Target, ribonuclease K6 from Octodon degus: MSKQFANKHIMTESKSCNTTRVPINQAMRKCKESNTFLHVSLKDVYKVCDSKPISCKNGAQLCHKSENLVGMTACNIKIKDETLEKCTYNEMKVNDYYTVACILPGSSTKLTPSHLD

Starting nanobody, numbered sequentially along the chain: QVQLQESGGGLVQAGGSLRLSCAASGRTFSRLAMGWFRQAPGKEREFVAAVLPGEGFTYYADSVKGRFTISRDNAKNTVFLQMNSLKPEDTAVYYCAGVRSETFSKLLRNAAYWGKGTQVTVSS

Structure prediction before any mutation:
Amino acid sequence: MSKQFANKHIMTESKSCNTTRVPINQAMRKCKESNTFLHVSLKDVYKVCDSKPISCKNGAQLCHKSENLVGMTACNIKIKDETLEKCTYNEMKVNDYYTVACILPGSSTKLTPSHLD
Amino acid sequence: QVQLQESGGGLVQAGGSLRLSCAASGRTFSRLAMGWFRQAPGKEREFVAAVLPGEGFTYYADSVKGRFTISRDNAKNTVFLQMNSLKPEDTAVYYCAGVRSETFSKLLRNAAYWGKGTQVTVSS
């Protein structure tokens, strides 16, 4: 669960969209149109889950917004291909706030990041 | 500073319902995150449900989602737990708890105020 979030949404600045997207596209069995990667640690995201909650875009009451701007890489599809490894992406590096949905998994006593809102 | 007193526990058959109440003393109830925890014999105390101050966001343990509903009445300084479709594994002492915070995590990890508990027994 938290590893899935990290794989989908956390990367180091040295990696590229074209490299980090391959496992995500394979899991979806298609090339995802867009995805945002945060340049933060998973520990930082857990701290955001400890903040005051806000409503998610869909109205669910389990979202949390980062307190500070963070570095991000927005990956947007450039060339689609039926061969998933051949899809390529444009990169855009931005600084912005992010909003994350946090859940309390069964036996856990800690809110855990689930997905970016 | 805040005293909590539970009521509404008792014996009920499986499939039945109970409504627990927790009355709070003191002036700051509307600013408290409030919740219910439970402890069965031989087990650790576990989280059941919470309601935050302000907008009243609610949280539930997976084991009770869809069956239990937490609510609060700030005018009466009371928090409620409606328990439906009760099962024998819901048998426990239920504790009301609170903390002055707007966050669920503070209630879950560092609740400051605790009631003395009320017994809920669900027979099969």
């Amino acid at each position: 669960m938290s590893k899935q979030f990290a794989n989908k949404h956390i990367m180091t600045e040295s990696k590229s969209c074209n490299t980090t997207r391959v496992p995500i596209n394979q899991a979806m069995r298609k090339c995802k149109e867009s995805n945002t990667f945060l340049h933060v640690s998973l520990k930082d995201v857990y701290k955001v889950c400890d903040s005051k909650p806000i409503s998610c875009k869909n109205g669910a009451q389990l979202c949390h917004k980062s307190e500070n701007l963070v570095g991000m890489t927005a990956c947007n599809i450039k060339i689609k291909d039926e061969t998933l490894e051949k899809c390529t992406y444009n990169e855009m590096k931005v600084n912005d706030y992010y909003t994350v949905a946090c859940i309390l998994p069964g036996s856990s006593t800690k809110l855990t990041p689930s997905h970016l809102d | 500073q805040v005293q909590l007193q539970e009521s509404g526990g008792g014996l009920v058959q499986a499939g039945g319902s109970l409504r627990l109440s927790c009355a709070a003393s003191g002036r700051t109830f509307s600013r408290l995150a409030m919740g219910w925890f439970r402890q069965a014999p031989g087990k650790e105390r576990e989280f059941v449900a919470a309601v935050l101050p302000g907008e009243g966001f609610t949280y539930y343990a997976d084991s009770v989602k869809g069956r239990f509903t937490i609510s609060r009445d700030n005018a009466k300084n009371t928090v409620f737990l409606q328990m439906n479709s009760l099962k024998p594994e819901d048998t426990a002492v239920y504790y009301c708890a609170g903390v002055r915070s707007e966050t669920f995590s503070k209630l879950l990890r560092n609740a400051a105020y605790w009631g003395k508990g009320t017994q809920v027994t669900v027979s099969s």

All structures and binding effects described here were computed predictions, not measurements.

## Mutant 1: Y59D/L108Q/R109K

The binder's Tyr59 (CDR2) grazed target Pro53, Gln61 and Leu111. In CDR3, Leu108 rested on target Thr109, and Arg109 formed a salt bridge with target Asp50. One would expect this mutant to bind far more weakly than the starting design. It gave no reliable pose and was dropped. Polar replacements at 59 and 108 may have suited their partly hydrophobic surroundings poorly.

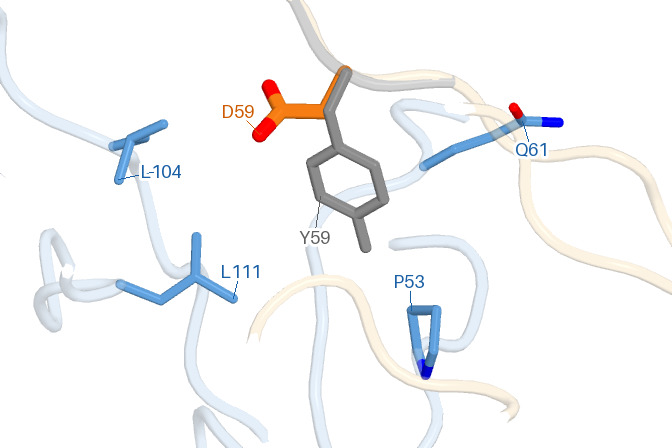
Y59D overlaid on the earlier pose, with the old side chain gray, the new one orange, and target Pro53, Gln61, Leu104 and Leu111 blue. Dashes in these pictures mark polar contacts in a single prediction; the description keeps to bonds found in a majority of the models.

## Mutant 2: F104L/S105T/L107I

In CDR3, Phe104 lay against target Leu104 and Leu111, Ser105 hydrogen-bonded to target Asp50, and Leu107 had no steady partner. The computed verdict was beneficial, making this the best design so far.

Binder Leu104 kept the Leu111 contact, Thr105 kept the Asp50 bond, and Ile107 remained unengaged. Binder Thr58 and Tyr59 gained hydrogen bonds to target Gln61, Arg109 traded its salt bridge for a hydrogen bond to target Thr109, and Thr103 eased off target Ser51. Threonine's branching may have steadied the loop, though no mutation was isolated.

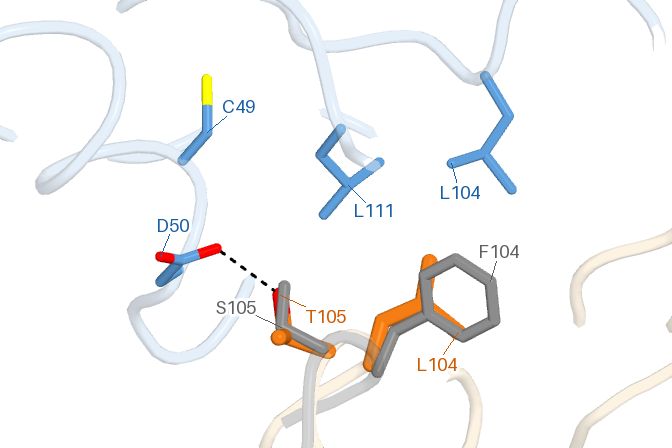
S105T and F104L with target Asp50, Leu104 and Leu111.

## Mutant 3: L32Y/Y59L/A112E

Binder Tyr59 now bonded to the backbone of target Gln61, while Leu32 (CDR1) and Ala112 (CDR3) made no lasting contact. With these mutations engineered in, the target was predicted to find the binder a tighter partner, and all three were carried forward.

Leu59 settled against target Leu104, and binder Leu108 reached target Leu111. Binder Phe57 shifted from target Gln61 to Leu62, and Thr58 lost its hydrogen bond. Better hydrophobic packing was a plausible cause, although Tyr32 and Glu112 could have helped without steady contacts.

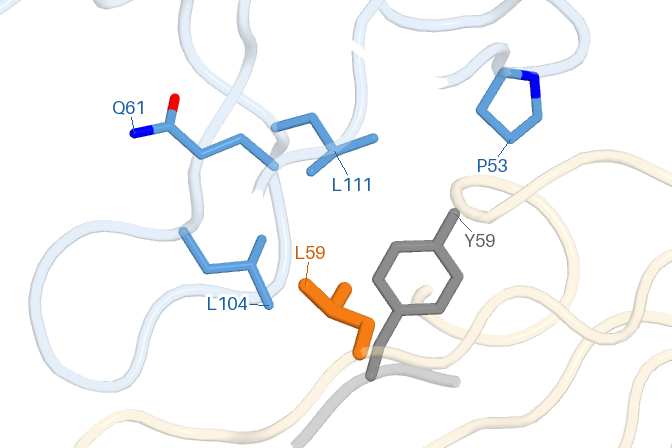
Y59L with target Pro53, Gln61, Leu104 and Leu111.

## Mutant 4: T58K/L59Y/L104I

Binder Thr58 brushed target Leu62, Leu59 touched target Leu104, and the binder's own Leu104 touched target Leu111. The mutant showed far poorer predicted binding than the best design so far. No dependable pose emerged, so contacts could not explain the loss.

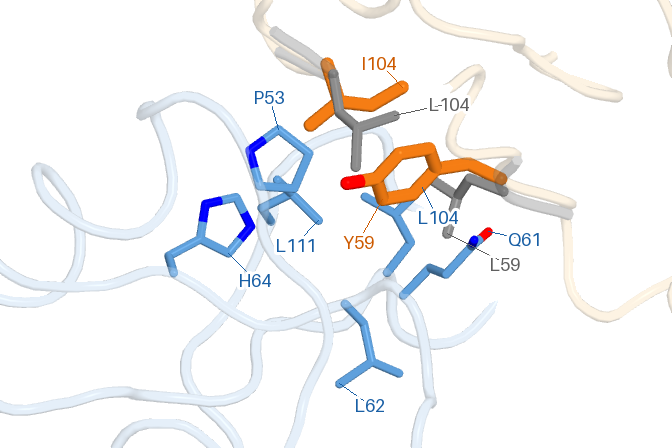
L104I and L59Y with target Pro53, Gln61, Leu62, Leu104 and Leu111.

## Mutant 5: T105H/L108M/R109L

Binder Thr105 and Arg109 hydrogen-bonded to target Asp50 and Thr109, respectively, while Leu108 nestled among target Leu104, Thr109 and Leu111. This binder was expected to bind far less avidly than the best design so far. Its placement was uncertain, perhaps because both hydrogen-bonding side chains were replaced together.

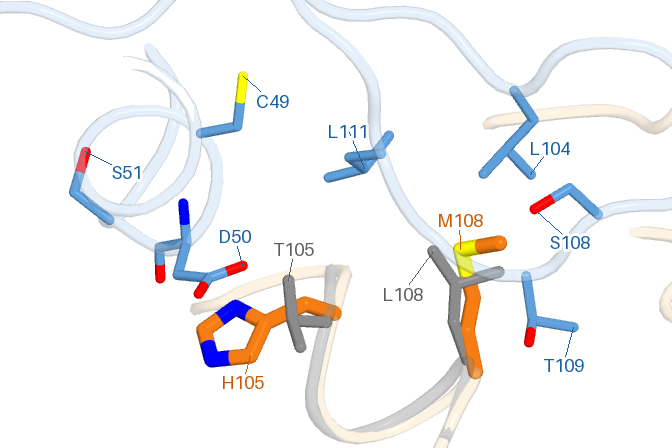
T105H and L108M overlaid on the earlier pose, near target Asp50, Thr109 and Leu111.

## Mutant 6: T103Y/L104F/L108W

Binder Thr103 skimmed target Asp50, Ser51 and Lys52, and binder Leu104 and Leu108 shared target Leu111. Predicted affinity fell sharply relative to the best design so far. There was no convincing pose, and three aromatic rings may have overcrowded CDR3.

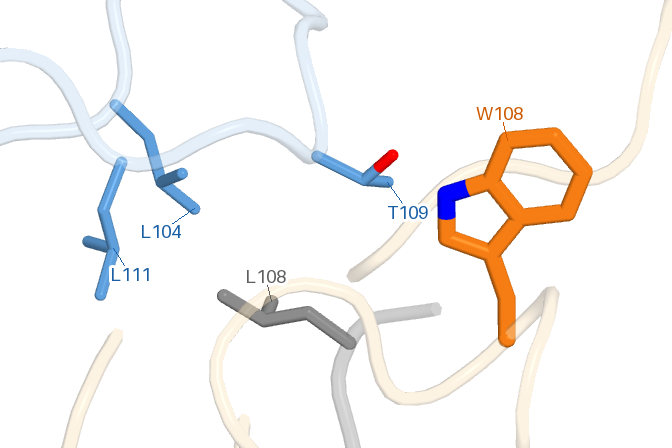
L108W overlaid on the earlier pose, near target Leu104, Thr109 and Leu111.

## Mutant 7: T58A/L104A/L108F

Binder Thr58 scarcely reached target Leu62, whereas both CDR3 leucines covered target Leu111. One would expect much weaker binding from this mutant than from the best design so far. It could not be placed reliably. Alanine may have left a gap, and phenylalanine may have been too bulky at 108.

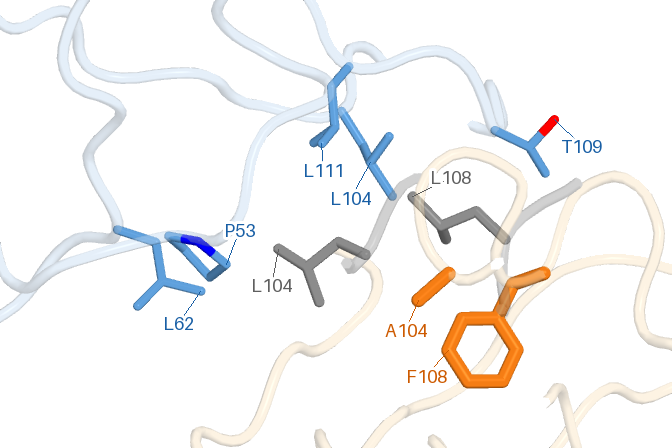
L104A and L108F overlaid on the earlier pose, near target Leu104, Thr109 and Leu111.

## Mutant 8: Y32L/L59Y/T105S

These mutations restored starting residues. Binder Tyr32 had no steady contact, Leu59 met target Leu104, and Thr105 bonded to target Asp50. Against the best design so far, the computed verdict was strongly detrimental.

Ser105 kept the Asp50 bond, and the hydrogen bonds to target Gln61 returned. Binder Arg109 switched from target Thr109 back to Asp50. However, position 59 lost target Leu104 and Leu108 lost target Leu111, suggesting that the regained polar contacts could not make up for the packing.

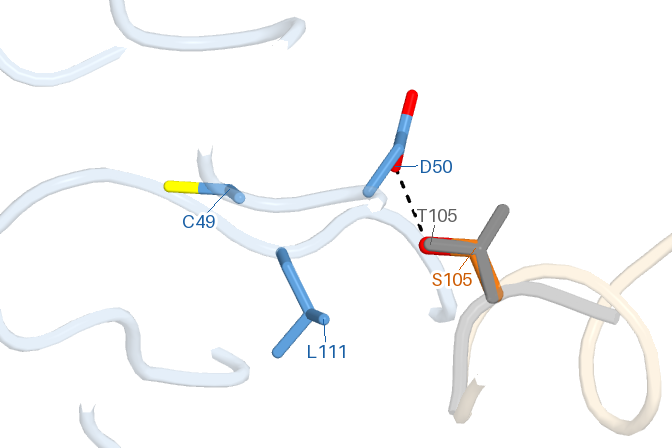
T105S with target Cys49, Asp50 and Leu111.

## Mutant 9: T103M/T105V/R109L

Binder Thr103 made only glancing contact, while Thr105 and Arg109 bonded to target Asp50 and Thr109. With these mutations built in, the target was predicted to find it a far looser partner than the best design so far. No trustworthy pose appeared. Valine has threonine's shape without the hydroxyl, so a lost Asp50 bond was one suspect, alongside the missing arginine.

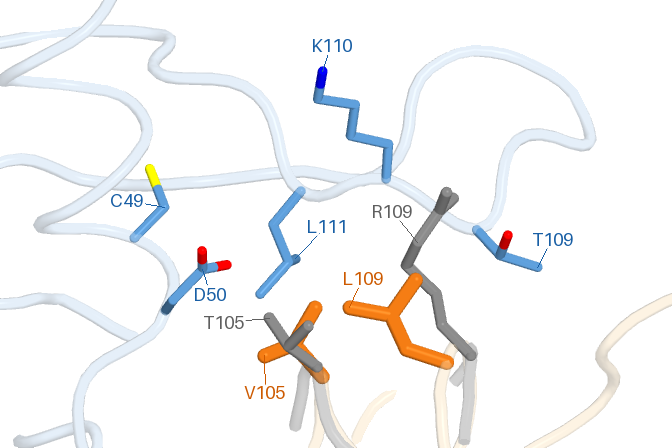
T105V and R109L overlaid on the earlier pose, near target Asp50 and Thr109.

## Mutant 10: T105F/L108T/R109N

Binder Thr105 held target Asp50, and Leu108 and Arg109 both touched target Thr109. The mutant showed much poorer modelled binding than the best design so far, with no settled pose. Phenylalanine could not hydrogen-bond to the carboxylate, and threonine probably offered too little hydrophobic surface at 108.

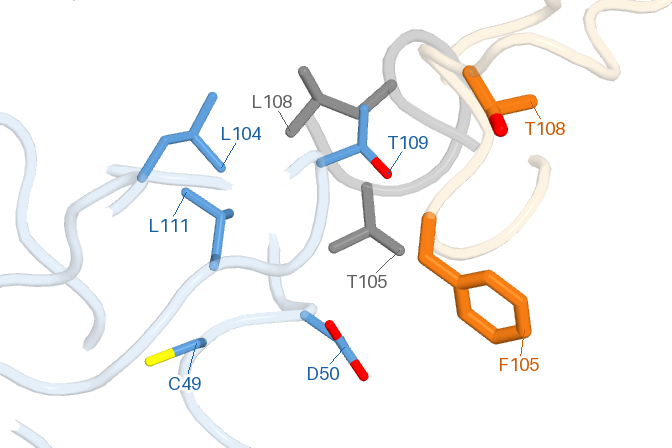
T105F and L108T overlaid on the earlier pose, near target Asp50, Leu104 and Thr109.

## Mutant 11: T58K/L59Y/E102D

Binder Thr58 grazed target Leu62, Leu59 leaned on target Leu104, and Glu102 (CDR3) formed a salt bridge with target Lys52. This binder was expected to bind less avidly than the best design so far.

Asp102 still touched Lys52 but lost the bridge, probably because it was shorter. Lys58, through its backbone, and Tyr59 hydrogen-bonded to target Gln61, again with less packing on the target's leucines.

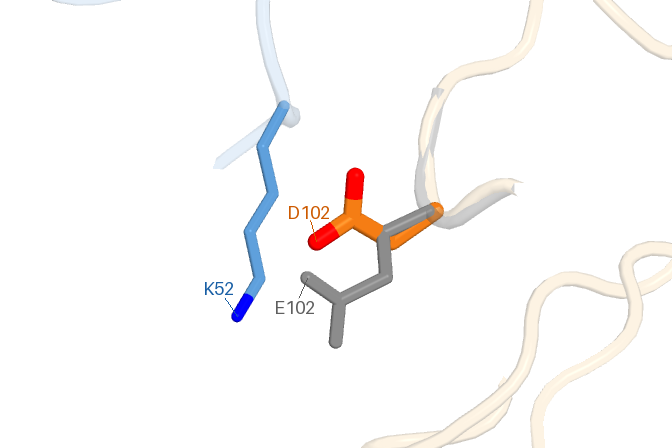
E102D with target Lys52.

## Mutant 12: F57V/T103Q/T105Y

Binder Phe57 (CDR2) covered target Pro53, Ile54 and Leu62, while Thr103 brushed target Asp50 and Thr105 bonded to it. Computed affinity dropped steeply from the best design so far, and the pose was unresolved. Valine was probably too small to replace the ring, and tyrosine too long to put its hydroxyl where threonine's had been.

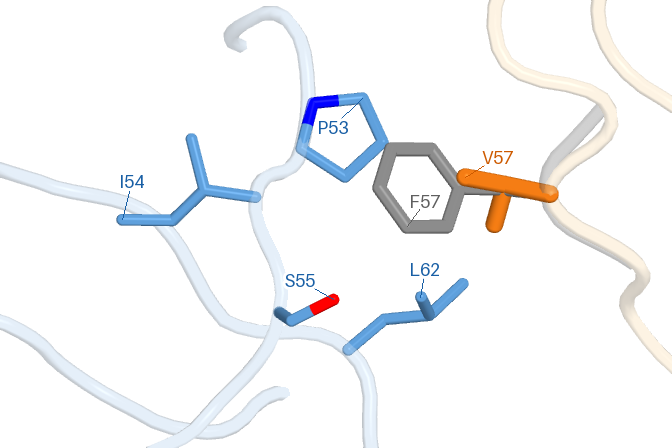
F57V overlaid on the earlier pose, near target Pro53, Ile54 and Leu62.

## Mutant 13: E102K/R109I

Binder Glu102 paired with target Lys52, and Arg109 with target Thr109. One would expect this mutant to bind far more weakly than the best design so far. It had no credible pose. Lys102 would likely repel Lys52, and isoleucine could not supply arginine's hydrogen bond.

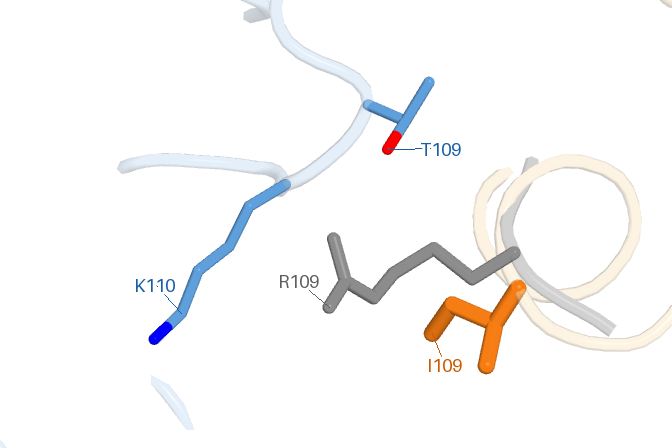
R109I overlaid on the earlier pose, near target Thr109 and Lys110.

## Mutant 14: F57Y/T58V/T105S

Binder Phe57 lay across target Pro53, Ile54 and Leu62, Thr58 skimmed that leucine, and Thr105 bonded to target Asp50. The predicted verdict was detrimental relative to the best design so far.

Tyr57 kept its packing and added hydrogen bonds to target Ser55, Val58 stayed peripheral, and Ser105 still bonded to Asp50. Binder Leu59 and Leu104 gained target Leu62, but Arg109 lost its bond to target Thr109. These mixed changes did not clearly explain the result.

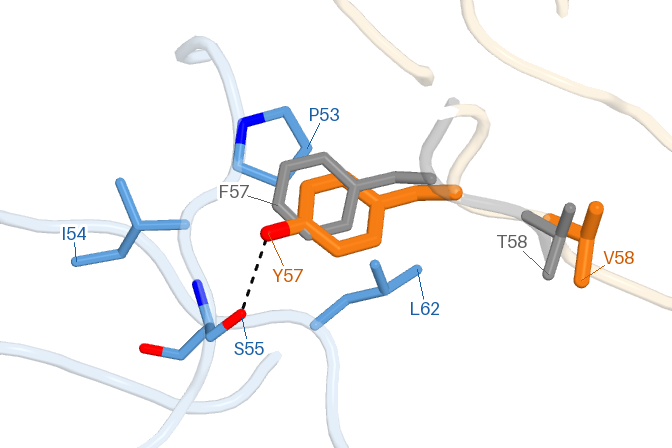
F57Y and T58V with target Pro53, Ile54, Ser55 and Leu62.

## Mutant 15: L104F/L108I

Binder Leu104 touched target Leu111, and Leu108 touched target Leu104, Thr109 and Leu111. With this pair engineered in, the target was predicted to find the binder a tighter partner, and it became the best design so far.

Phe104 now lay on target Pro53, and Ile108 retained target Leu104 and Thr109. Binder Phe57 moved from target Leu62 to Gln61, Thr58 regained its backbone bond there, and framework Asp62 bonded to the backbone of target Gly106. Ring packing on proline may have helped. L104F had also appeared in mutant 6, so its effect probably depended on its neighbours.

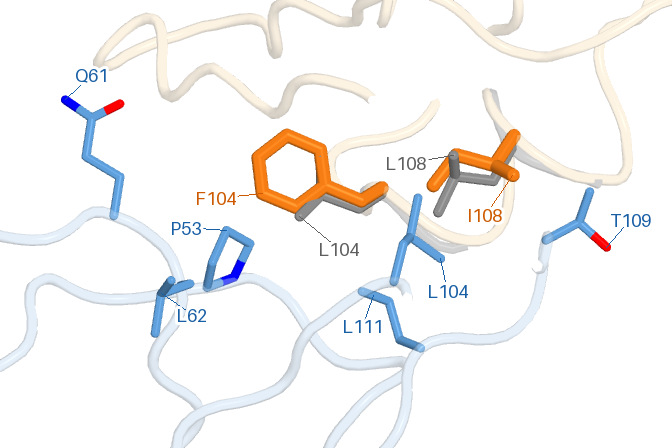
L108I and L104F with target Pro53, Leu104, Thr109 and Leu111.

## Mutant 16: F57S/R109L

Binder Phe57 spanned target Pro53, Ile54, Ser55 and Gln61, and Arg109 bonded to target Thr109. The mutant showed far poorer predicted binding than the best design so far. The pose changed, leaving Ser57 without a steady partner and Leu109 against target Ser34, Ala74 and Asn76. The original site had probably lost important anchors.

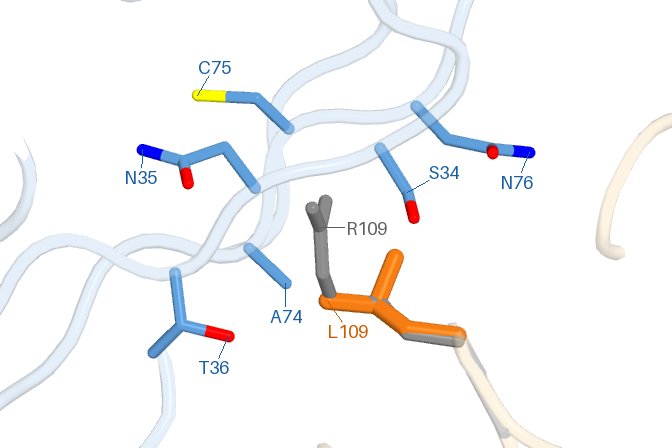
R109L with the old binder overlaid on the new pose, near target Ser34, Ala74 and Asn76.

## Mutant 17: E102F/R109H

Binder Glu102 and Arg109 still engaged target Lys52 and Thr109. This binder was expected to bind less avidly than the best design so far. It also took a different pose: Phe102 met target Met92 and Val94 and bonded through its backbone to Asn76, while His109 bonded to target Glu33. These contacts apparently did not repay those lost.

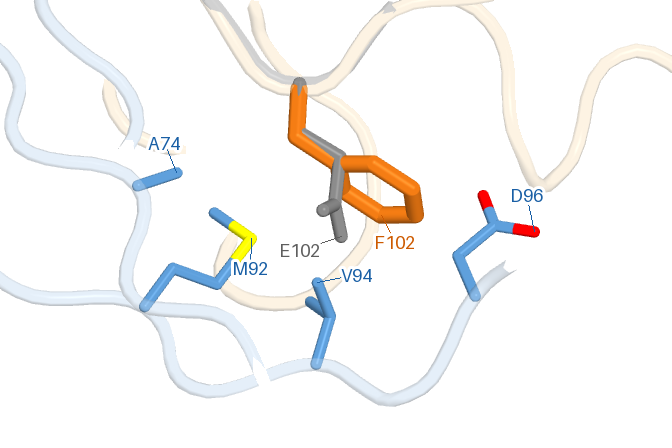
E102F with the old binder overlaid on the new pose, near target Met92 and Val94.

## The final design

Mutant 15 was the overall best, predicted to bind far better than the start through a confidently modelled interface. It carried L32Y/Y59L/S105T/L107I/L108I/A112E, with position 104 back at phenylalanine.

Final sequence: QVQLQESGGGLVQAGGSLRLSCAASGRTFSRYAMGWFRQAPGKEREFVAAVLPGEGFTLYADSVKGRFTISRDNAKNTVFLQMNSLKPEDTAVYYCAGVRSETFTKIIRNAEYWGKGTQVTVSS

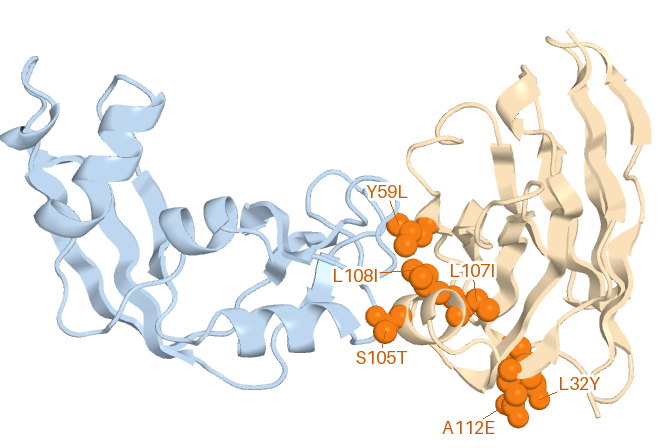
The final complex, with the target pale blue, the binder pale orange, and side chains that differ from the start as orange spheres.

The predictions favored hydrophobic cover for two target patches: binder Leu52, Phe57 and Phe104 around target Pro53, and binder Phe47, Leu59 and Ile108 around target Leu104. Alongside these, they favored glutamate at 102 for target Lys52, threonine at 105 for target Asp50, and arginine at 109 for target Thr109.

Mutations always came in groups, so blame for any one remains an inference. Still, the predictions argued against shrinking Phe57, returning Leu59 to tyrosine, replacing Glu102 or Arg109, putting bulky or hydroxyl-free residues at 105, and using aromatic or polar residues at 108. Extra hydrogen bonds did not reliably improve predicted binding, especially when hydrophobic packing was lost in exchange.